# Design review: a nanobody against L-dopachrome isomerase

The starting design was a 118-residue nanobody (VHH), modelled with all three CDR loops against a mostly helical face of L-dopachrome isomerase from Endopterygota. All structures here were predicted, and every binding outcome was computed from them rather than measured.

Target sequence: MPHFRLETNVPQESIPKDFPITLCKILAKSLGKPLNYCVATVVGGVNMSFGGTTEPAAQATLMSIGALGVAENKKHSKALFEAVEQAIGVPANRMYILYQNSPTSDVGFNGTTFHDLFG

Starting design: QVQLVESGGGLVQAGGSLRLSCAASRSISSLFEMGWYRQAPGKQRELVADIFSSGNAFYADSVKGRFTIARDNAKNTAYLQMNSLKPEDTAVYYCNALRLRGGVRELWGQGTQVTVSS

Residues are numbered sequentially along each chain, not by an antibody scheme. In CDR1, Phe32 lay against target Ile26, Glu82, Ala83 and Gln86, while Glu33 formed a salt bridge with target Lys29. In CDR2, Asp50 paired with the same lysine, Phe52 and Phe58 packed around it, and Ser53, Ser54 and Asn56 made hydrogen bonds to target Glu82 or Lys75. In CDR3, Leu100 and Arg101 met the helix around target Gln86, and Val104 reached the target loop bearing Pro16 and Asp18.

Each variant was made from the running best and compared with it.

## 1. Phe58Leu

Phe58, in CDR2, rested against target Lys29, Ser30 and Lys75. With Phe58Leu swapped in, the nanobody ended up a far weaker predicted binder, and the starting design was kept. No reliable pose emerged, so new contacts could not be assigned. Leucine may have lacked the broad, flat surface that a ring offers to the hydrocarbon stems of lysines.

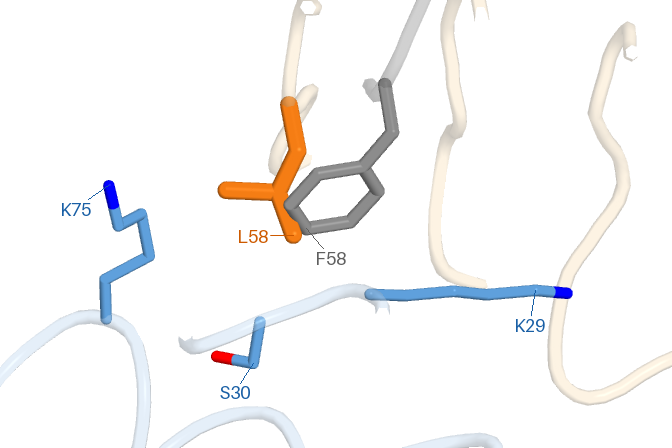
Phe58Leu beside target Lys29, Ser30 and Lys75, with the old side chain in gray, the new one in orange and target residues in blue. Throughout, dashed lines are the polar contacts of just the one model drawn; only those that persist from model to model count as bonds in the text.

## 2. Leu100Ile

Leu100, in CDR3, packed against Ala83, Gln86 and Ala87 on a target helix. The computed annotation for Leu100Ile was strongly affinity-reducing, and the mutation was dropped. The variant could not be placed with confidence. Isoleucine has the same volume but branches nearer the backbone, which may have fitted poorly on the shallow surface formed by the alanines.

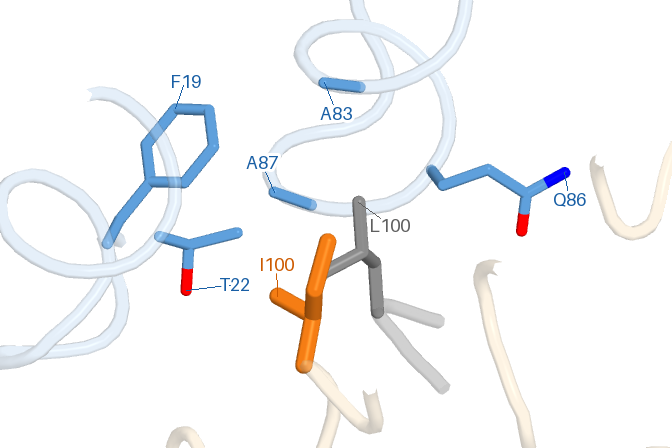
Leu100Ile with target Phe19, Thr22, Ala83, Gln86 and Ala87.

## 3. Phe32Tyr

Phe32, in CDR1, bridged target Ile26 and the helix carrying Glu82, Ala83 and Gln86. Predicted affinity following Phe32Tyr turned out far lower, so phenylalanine stayed. There was no dependable model of the complex. Since tyrosine adds only a hydroxyl, the site plausibly lacked either room or a hydrogen-bond partner for that group.

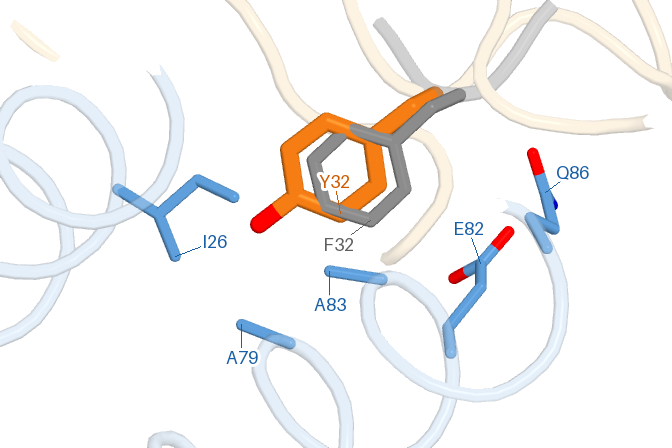
Phe32Tyr among target Ile26, Ala79, Glu82, Ala83 and Gln86.

## 4. Ser54His

Ser54, in CDR2, made a backbone hydrogen bond to target Glu82. With Ser54His swapped in, the nanobody was predicted to bind much like the running best, which it did not replace. His54 hydrogen-bonded to Glu82 and leaned on target Lys78 and Ala79. However, binder Phe52 lost contact with target Ile26, and binder Asn56 lost its bond to the backbone of target Lys75. The gains and losses may have cancelled.

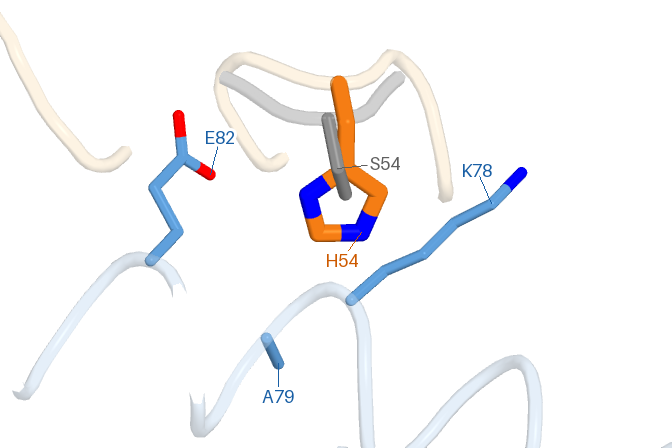
Ser54His next to target Lys78, Ala79 and Glu82.

## 5. Phe32His

Phe32His put a smaller, more polar ring where CDR1 met target Ile26, Glu82, Ala83 and Gln86. The prediction marked it as strongly affinity-reducing, and it was set aside. Its binding geometry was uncertain. Histidine's ring nitrogens are costly to bury without partners, which probably made it a poor match for the nonpolar isoleucine and alanine.

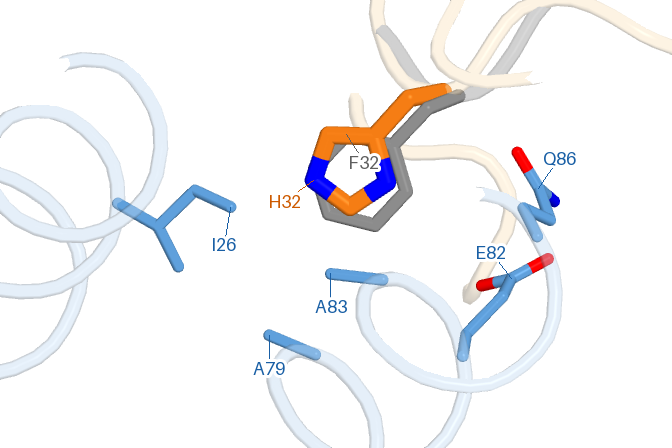
Phe32His laid onto the earlier design's pose, with target Ile26, Ala79, Glu82, Ala83 and Gln86.

## 6. Phe32Leu

Phe32Leu replaced the same CDR1 ring, between target Ile26 and the Glu82 helix, with an aliphatic side chain. Computed affinity turned out far lower, leaving the starting design as the running best. No trustworthy pose was found. Taken with tyrosine and histidine, this suggested that the site needed both the shape and the nonpolar character of phenylalanine.

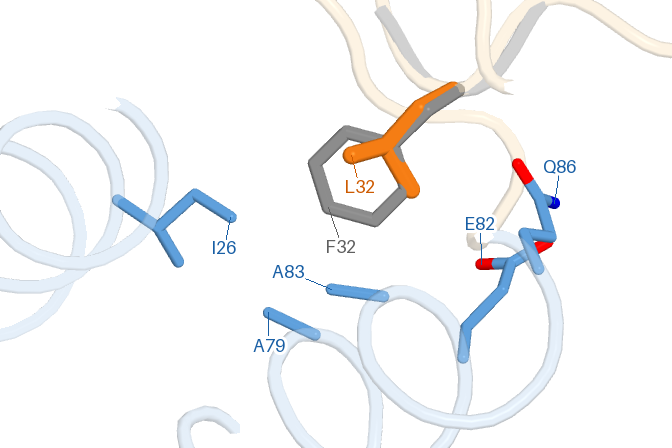
Phe32Leu superimposed on the earlier design's pose, near target Ile26, Ala79, Glu82, Ala83 and Gln86.

## 7. Ser54Met

Ser54Met placed a long, nonpolar side chain at the CDR2 position whose backbone bonded to target Glu82. With this swap, the nanobody ended up a weaker binder in the prediction, and serine was retained. Met54 packed against target Lys78 and Glu82, but the hydrogen bond was gone. Histidine had been tolerated while keeping a bond to Glu82, so the lost bond seemed a likelier cause than size.

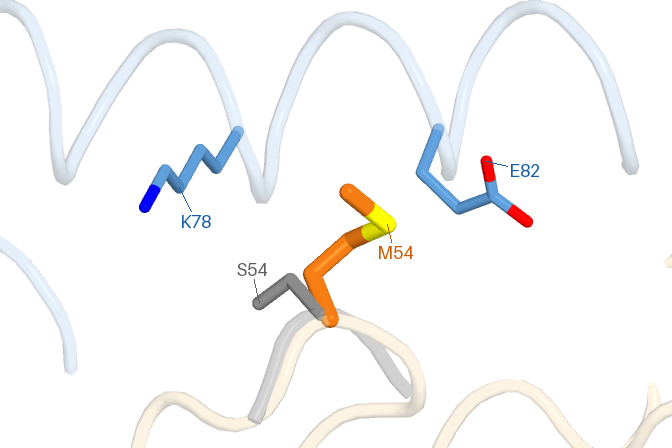
Ser54Met alongside target Lys78 and Glu82.

## 8. Glu33Ala

Glu33, in CDR1, formed a salt bridge with target Lys29. The computed annotation for Glu33Ala was affinity-enhancing, and this variant became the running best. Ala33 made no consistent contact with the target, but binder Leu98 in CDR3 gained packing against target Thr22.

Binder Asp50 already paired with Lys29, so a second carboxylate may have cost more in desolvation and charge repulsion than it returned. The smaller side chain may also have let CDR3 settle closer.

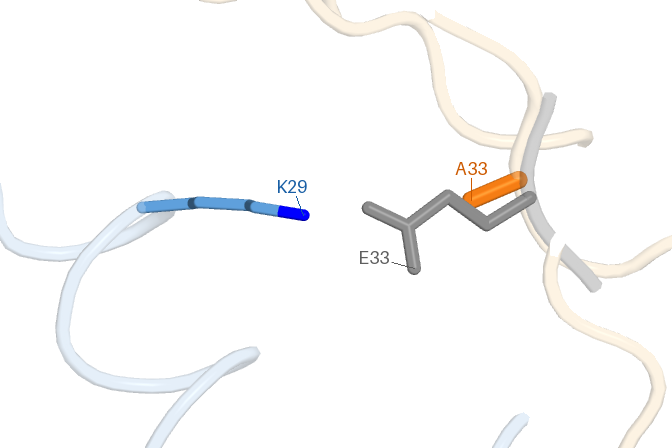
Glu33Ala and target Lys29.

## 9. Phe58Tyr

Phe58Tyr added a hydroxyl to the CDR2 ring lying against target Lys29, Ser30 and Lys75. Predicted affinity turned out higher, and the mutation joined Glu33Ala in the running best. Tyr58 touched the same residues, so the contacts alone did not explain the gain. One possibility is that it preserved the ring packing that leucine could not supply while better suiting these polar surroundings.

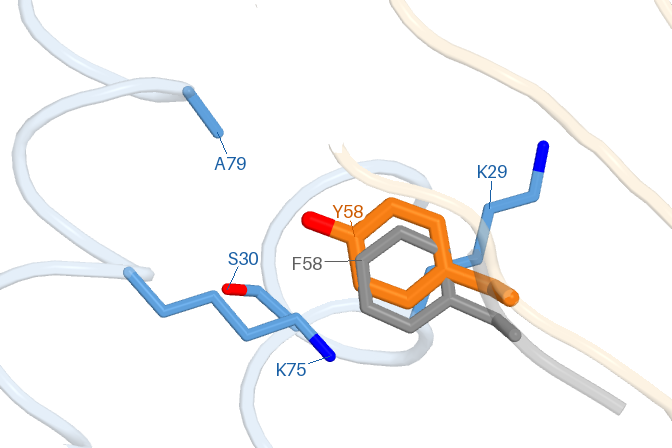
Phe58Tyr with target Lys29, Ser30, Lys75 and Ala79.

## 10. Phe32Leu

Phe32Leu was next made in the Glu33Ala/Phe58Tyr background, where the CDR1 ring still contacted target Ile26, Glu82, Ala83 and Gln86. The swap again left a far weaker predicted binder and was discarded. The complex could not be modelled reliably. The changes elsewhere had apparently not relieved the dependence on phenylalanine.

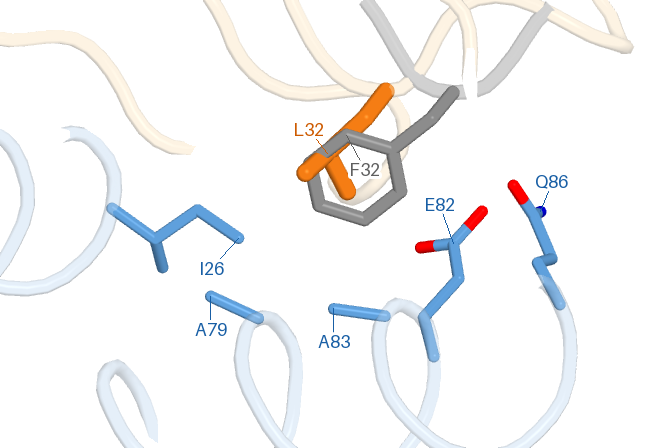
Phe32Leu among target Ile26, Ala79, Glu82, Ala83 and Gln86.

## 11. Asn56Ile

In the running best, Asn56 of CDR2 packed against target Lys75 and hydrogen-bonded to its backbone. Asn56Ile was annotated as affinity-reducing in the prediction and was not kept. Ile56 touched target Lys75 and Lys78 without that bond, while binder Ser54 lost its packing against Lys78 and binder Tyr58 lost contact with Lys75. The branched, nonpolar side chain probably both removed a polar anchor and disturbed its neighbours.

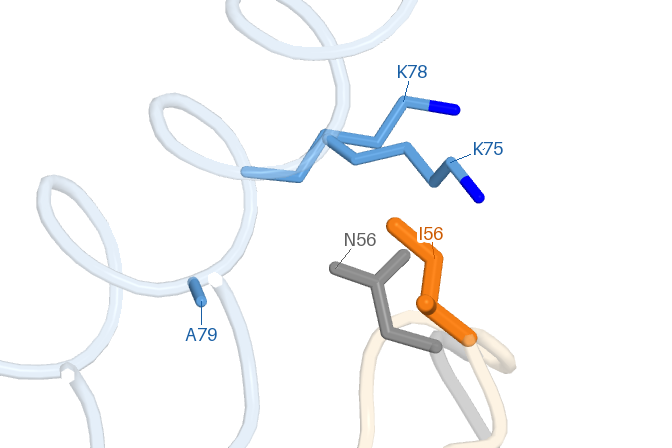
Asn56Ile near target Lys75, Lys78 and Ala79.

## 12. Tyr58Glu

Tyr58Glu put a negative charge in place of the CDR2 ring that covered target Lys29, Ser30 and Lys75. Modelled affinity turned out far lower, and tyrosine stayed.

Glu58 formed a salt bridge with target Lys75, and binder Glu106 gained packing and a salt bridge with target Lys25. Yet the ring's packing vanished, binder Phe52 left target Ile26, and binder Ser54 lost its hold on target Lys78 and Glu82. Together with the leucine result, this suggested that an aromatic ring here seated CDR2 in a way that charge pairing could not.

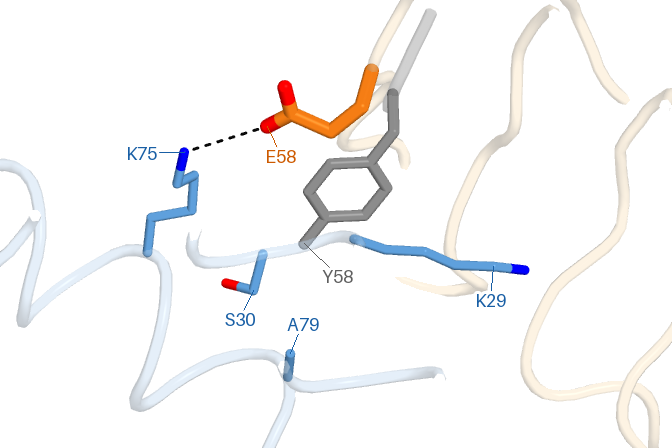
Tyr58Glu beside target Lys29, Ser30, Lys75 and Ala79.

## 13. Leu98Tyr

Leu98, in CDR3, lay against target Thr22. With Leu98Tyr swapped in, the nanobody was predicted to bind far more weakly, and the running best stood. No convincing pose was available to show why. The larger, rigid ring may have been too bulky for the space between the loop and the target helix.

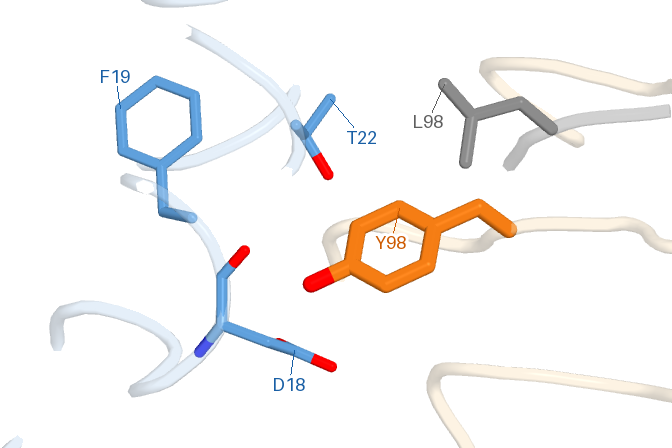
Leu98Tyr with target Asp18, Phe19 and Thr22.

## 14. Ser30Gln

The binder's own Ser30, in CDR1, only grazed target Gln86. The computed annotation for Ser30Gln was roughly affinity-neutral, and the mutation was not carried forward. Gln30 found no stable partner on the target. The position probably faced mostly solvent, where exchanging one polar side chain for another mattered little.

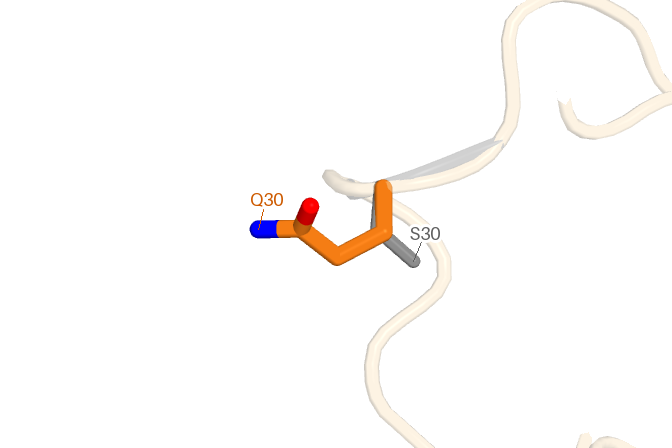
Ser30Gln on the binder, with no target residue close enough to be drawn.

## 15. Val104Ile

Val104, in CDR3, touched Pro16 and Asp18 in a target loop. Predicted affinity following Val104Ile turned out higher, making Glu33Ala/Phe58Tyr/Val104Ile the running best. Ile104 kept those contacts and also reached target Phe19 and Thr22 on the adjoining helix. The extra carbon probably filled open space while preserving valine's branching next to the backbone.

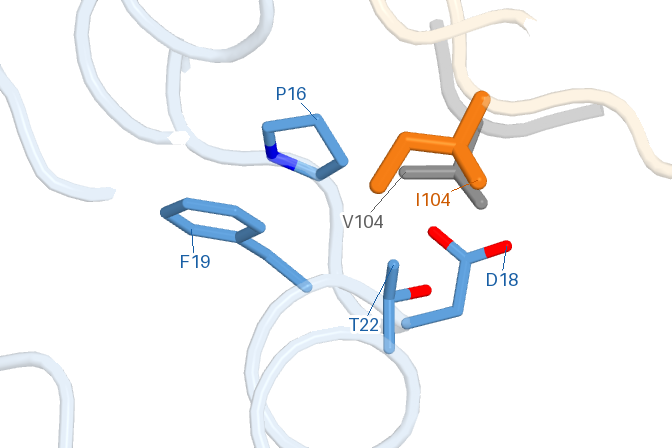
Val104Ile with target Pro16, Asp18, Phe19 and Thr22.

## 16. Ile104Leu

Ile104Leu moved the branch point of the CDR3 side chain that now spanned target Pro16, Asp18, Phe19 and Thr22. The swap gave a weaker predicted binder, so isoleucine was retained. Leu104 touched the same residues, leaving the loss unexplained by contacts. Branching at the beta carbon, shared by valine and isoleucine, may have given a closer fit or a steadier loop.

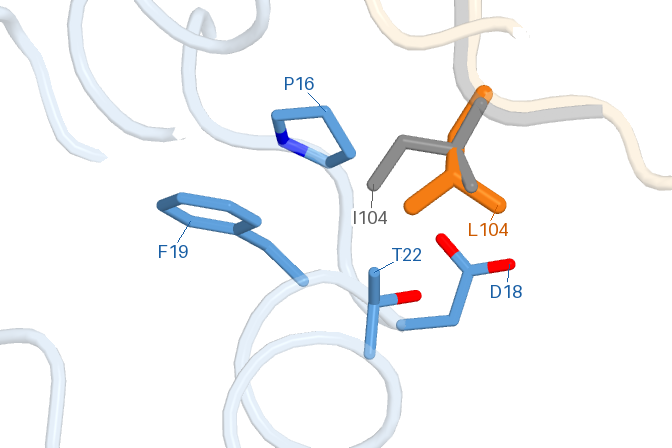
Ile104Leu beside target Pro16, Asp18, Phe19 and Thr22.

## 17. Asn56Arg

Asn56Arg introduced a long, positively charged side chain where CDR2 packed against target Lys75 and bonded to its backbone. The prediction classed it as strongly affinity-reducing, and it was dropped. The variant had no well-defined placement. Like isoleucine, arginine probably could not reproduce asparagine's short hydrogen-bonding reach, and it may also have been repelled by target Lys75 and Lys78.

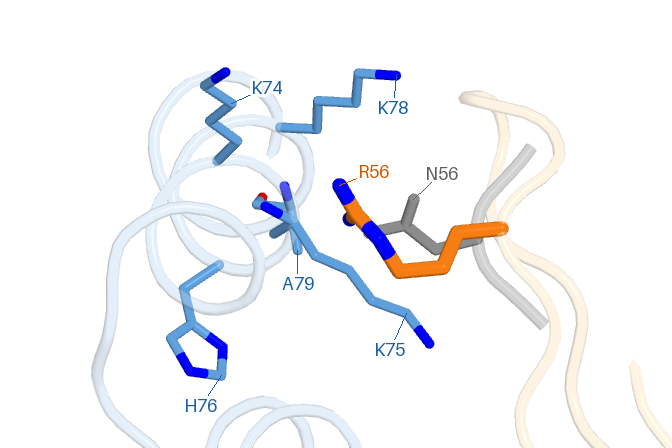
Asn56Arg laid onto the earlier design's pose, with target Lys74, Lys75, His76, Lys78 and Ala79.

## 18. Asp50Val

Asp50, in CDR2, packed against target Lys29 and formed a salt bridge with it. Computed affinity following Asp50Val turned out far lower, and aspartate stayed.

Val50 still touched Lys29, but the salt bridge disappeared, as did a hydrogen bond to that lysine from binder framework residue Tyr37. Binder Phe52 lost target Ile26 and Lys29, although binder Leu98 picked up Ile26. With binder Glu33 already replaced, the mutation likely left the lysine without a countercharge and loosened the packing around it.

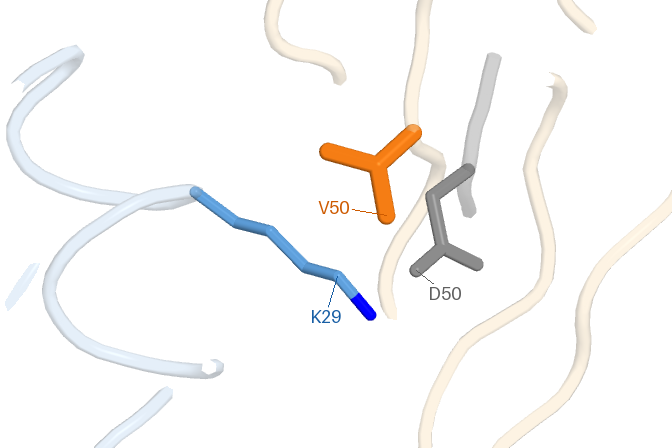
Asp50Val and target Lys29.

## 19. Arg101Met

Arg101, in CDR3, lay along target Gln86. With Arg101Met swapped in, the nanobody ended up a weaker predicted binder, and arginine was kept. Met101 only brushed Gln86, binder Phe32 lost target Ala83 and Gln86, and binder Tyr37 lost its bond to target Lys29.

Elsewhere, binder Phe52 and Tyr58 reached target Ser30 and Gly32, respectively, and binder Asn96 hydrogen-bonded to Lys29. The pattern suggested that the nanobody had tilted away from the Gln86 helix, at a cost the new contacts did not repay.

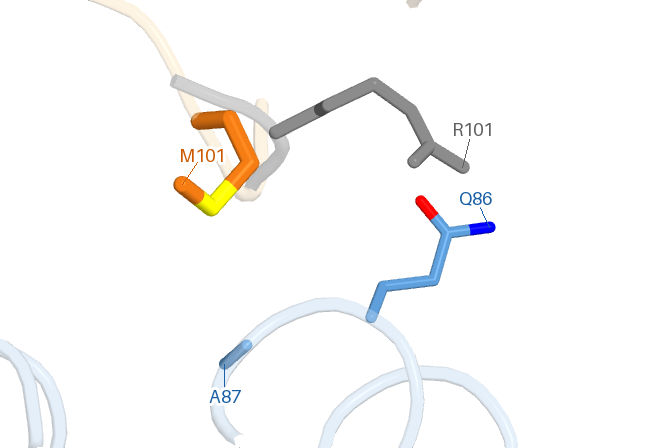
Arg101Met near target Gln86 and Ala87, with the old binder laid onto the new pose.

## The final design and what the target favors

The best design overall was Glu33Ala/Phe58Tyr/Val104Ile. It was predicted to bind far better than the starting design, and its interface was modelled with confidence.

Final design: QVQLVESGGGLVQAGGSLRLSCAASRSISSLFAMGWYRQAPGKQRELVADIFSSGNAYYADSVKGRFTIARDNAKNTAYLQMNSLKPEDTAVYYCNALRLRGGIRELWGQGTQVTVSS

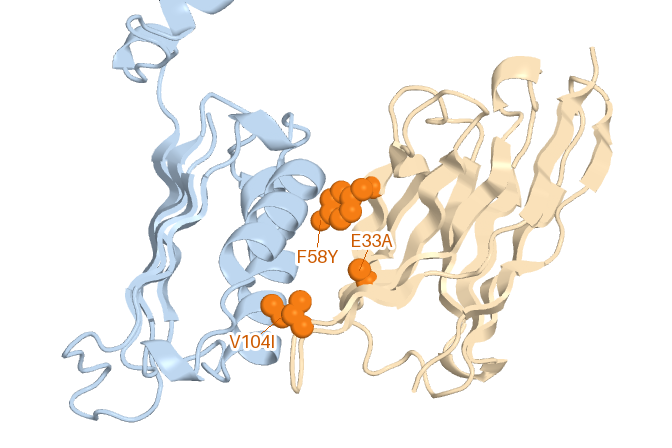
The whole final complex, with the target in pale blue, the binder in pale orange and the side chains that differ from the start as orange spheres.

The predictions favored a binder anchored by aromatic rings. Position 32 needed phenylalanine against target Ile26 and Ala83, with tyrosine, histidine and leucine all faring far worse. Position 58 did best with tyrosine against target Lys29, Ser30 and Lys75, and poorly without a ring.

Target Lys29 appeared best served by a single acidic partner, binder Asp50, with alanine at position 33. Binder Tyr37, Leu47 and Phe52 also surrounded that lysine but were never varied. Along the helix bearing target Lys75 and Glu82, the predictions favored hydrogen bonding from binder Asn56 and from serine or histidine at position 54.

In CDR3, shape appeared to matter as much as hydrophobicity. The preferred residues were leucine at 98 and 100, arginine at 101 against target Gln86, and isoleucine at 104 reaching toward target Phe19 and Thr22.

The predictions argued against an aromatic ring at binder position 98, exchanging leucine and isoleucine at 100 or 104, nonpolar replacements at 50, 54, 56 or 101, and arginine at 56 beside the target's lysines. They favored modest additions to side chains that already fitted, with the surrounding packing and hydrogen bonds left intact.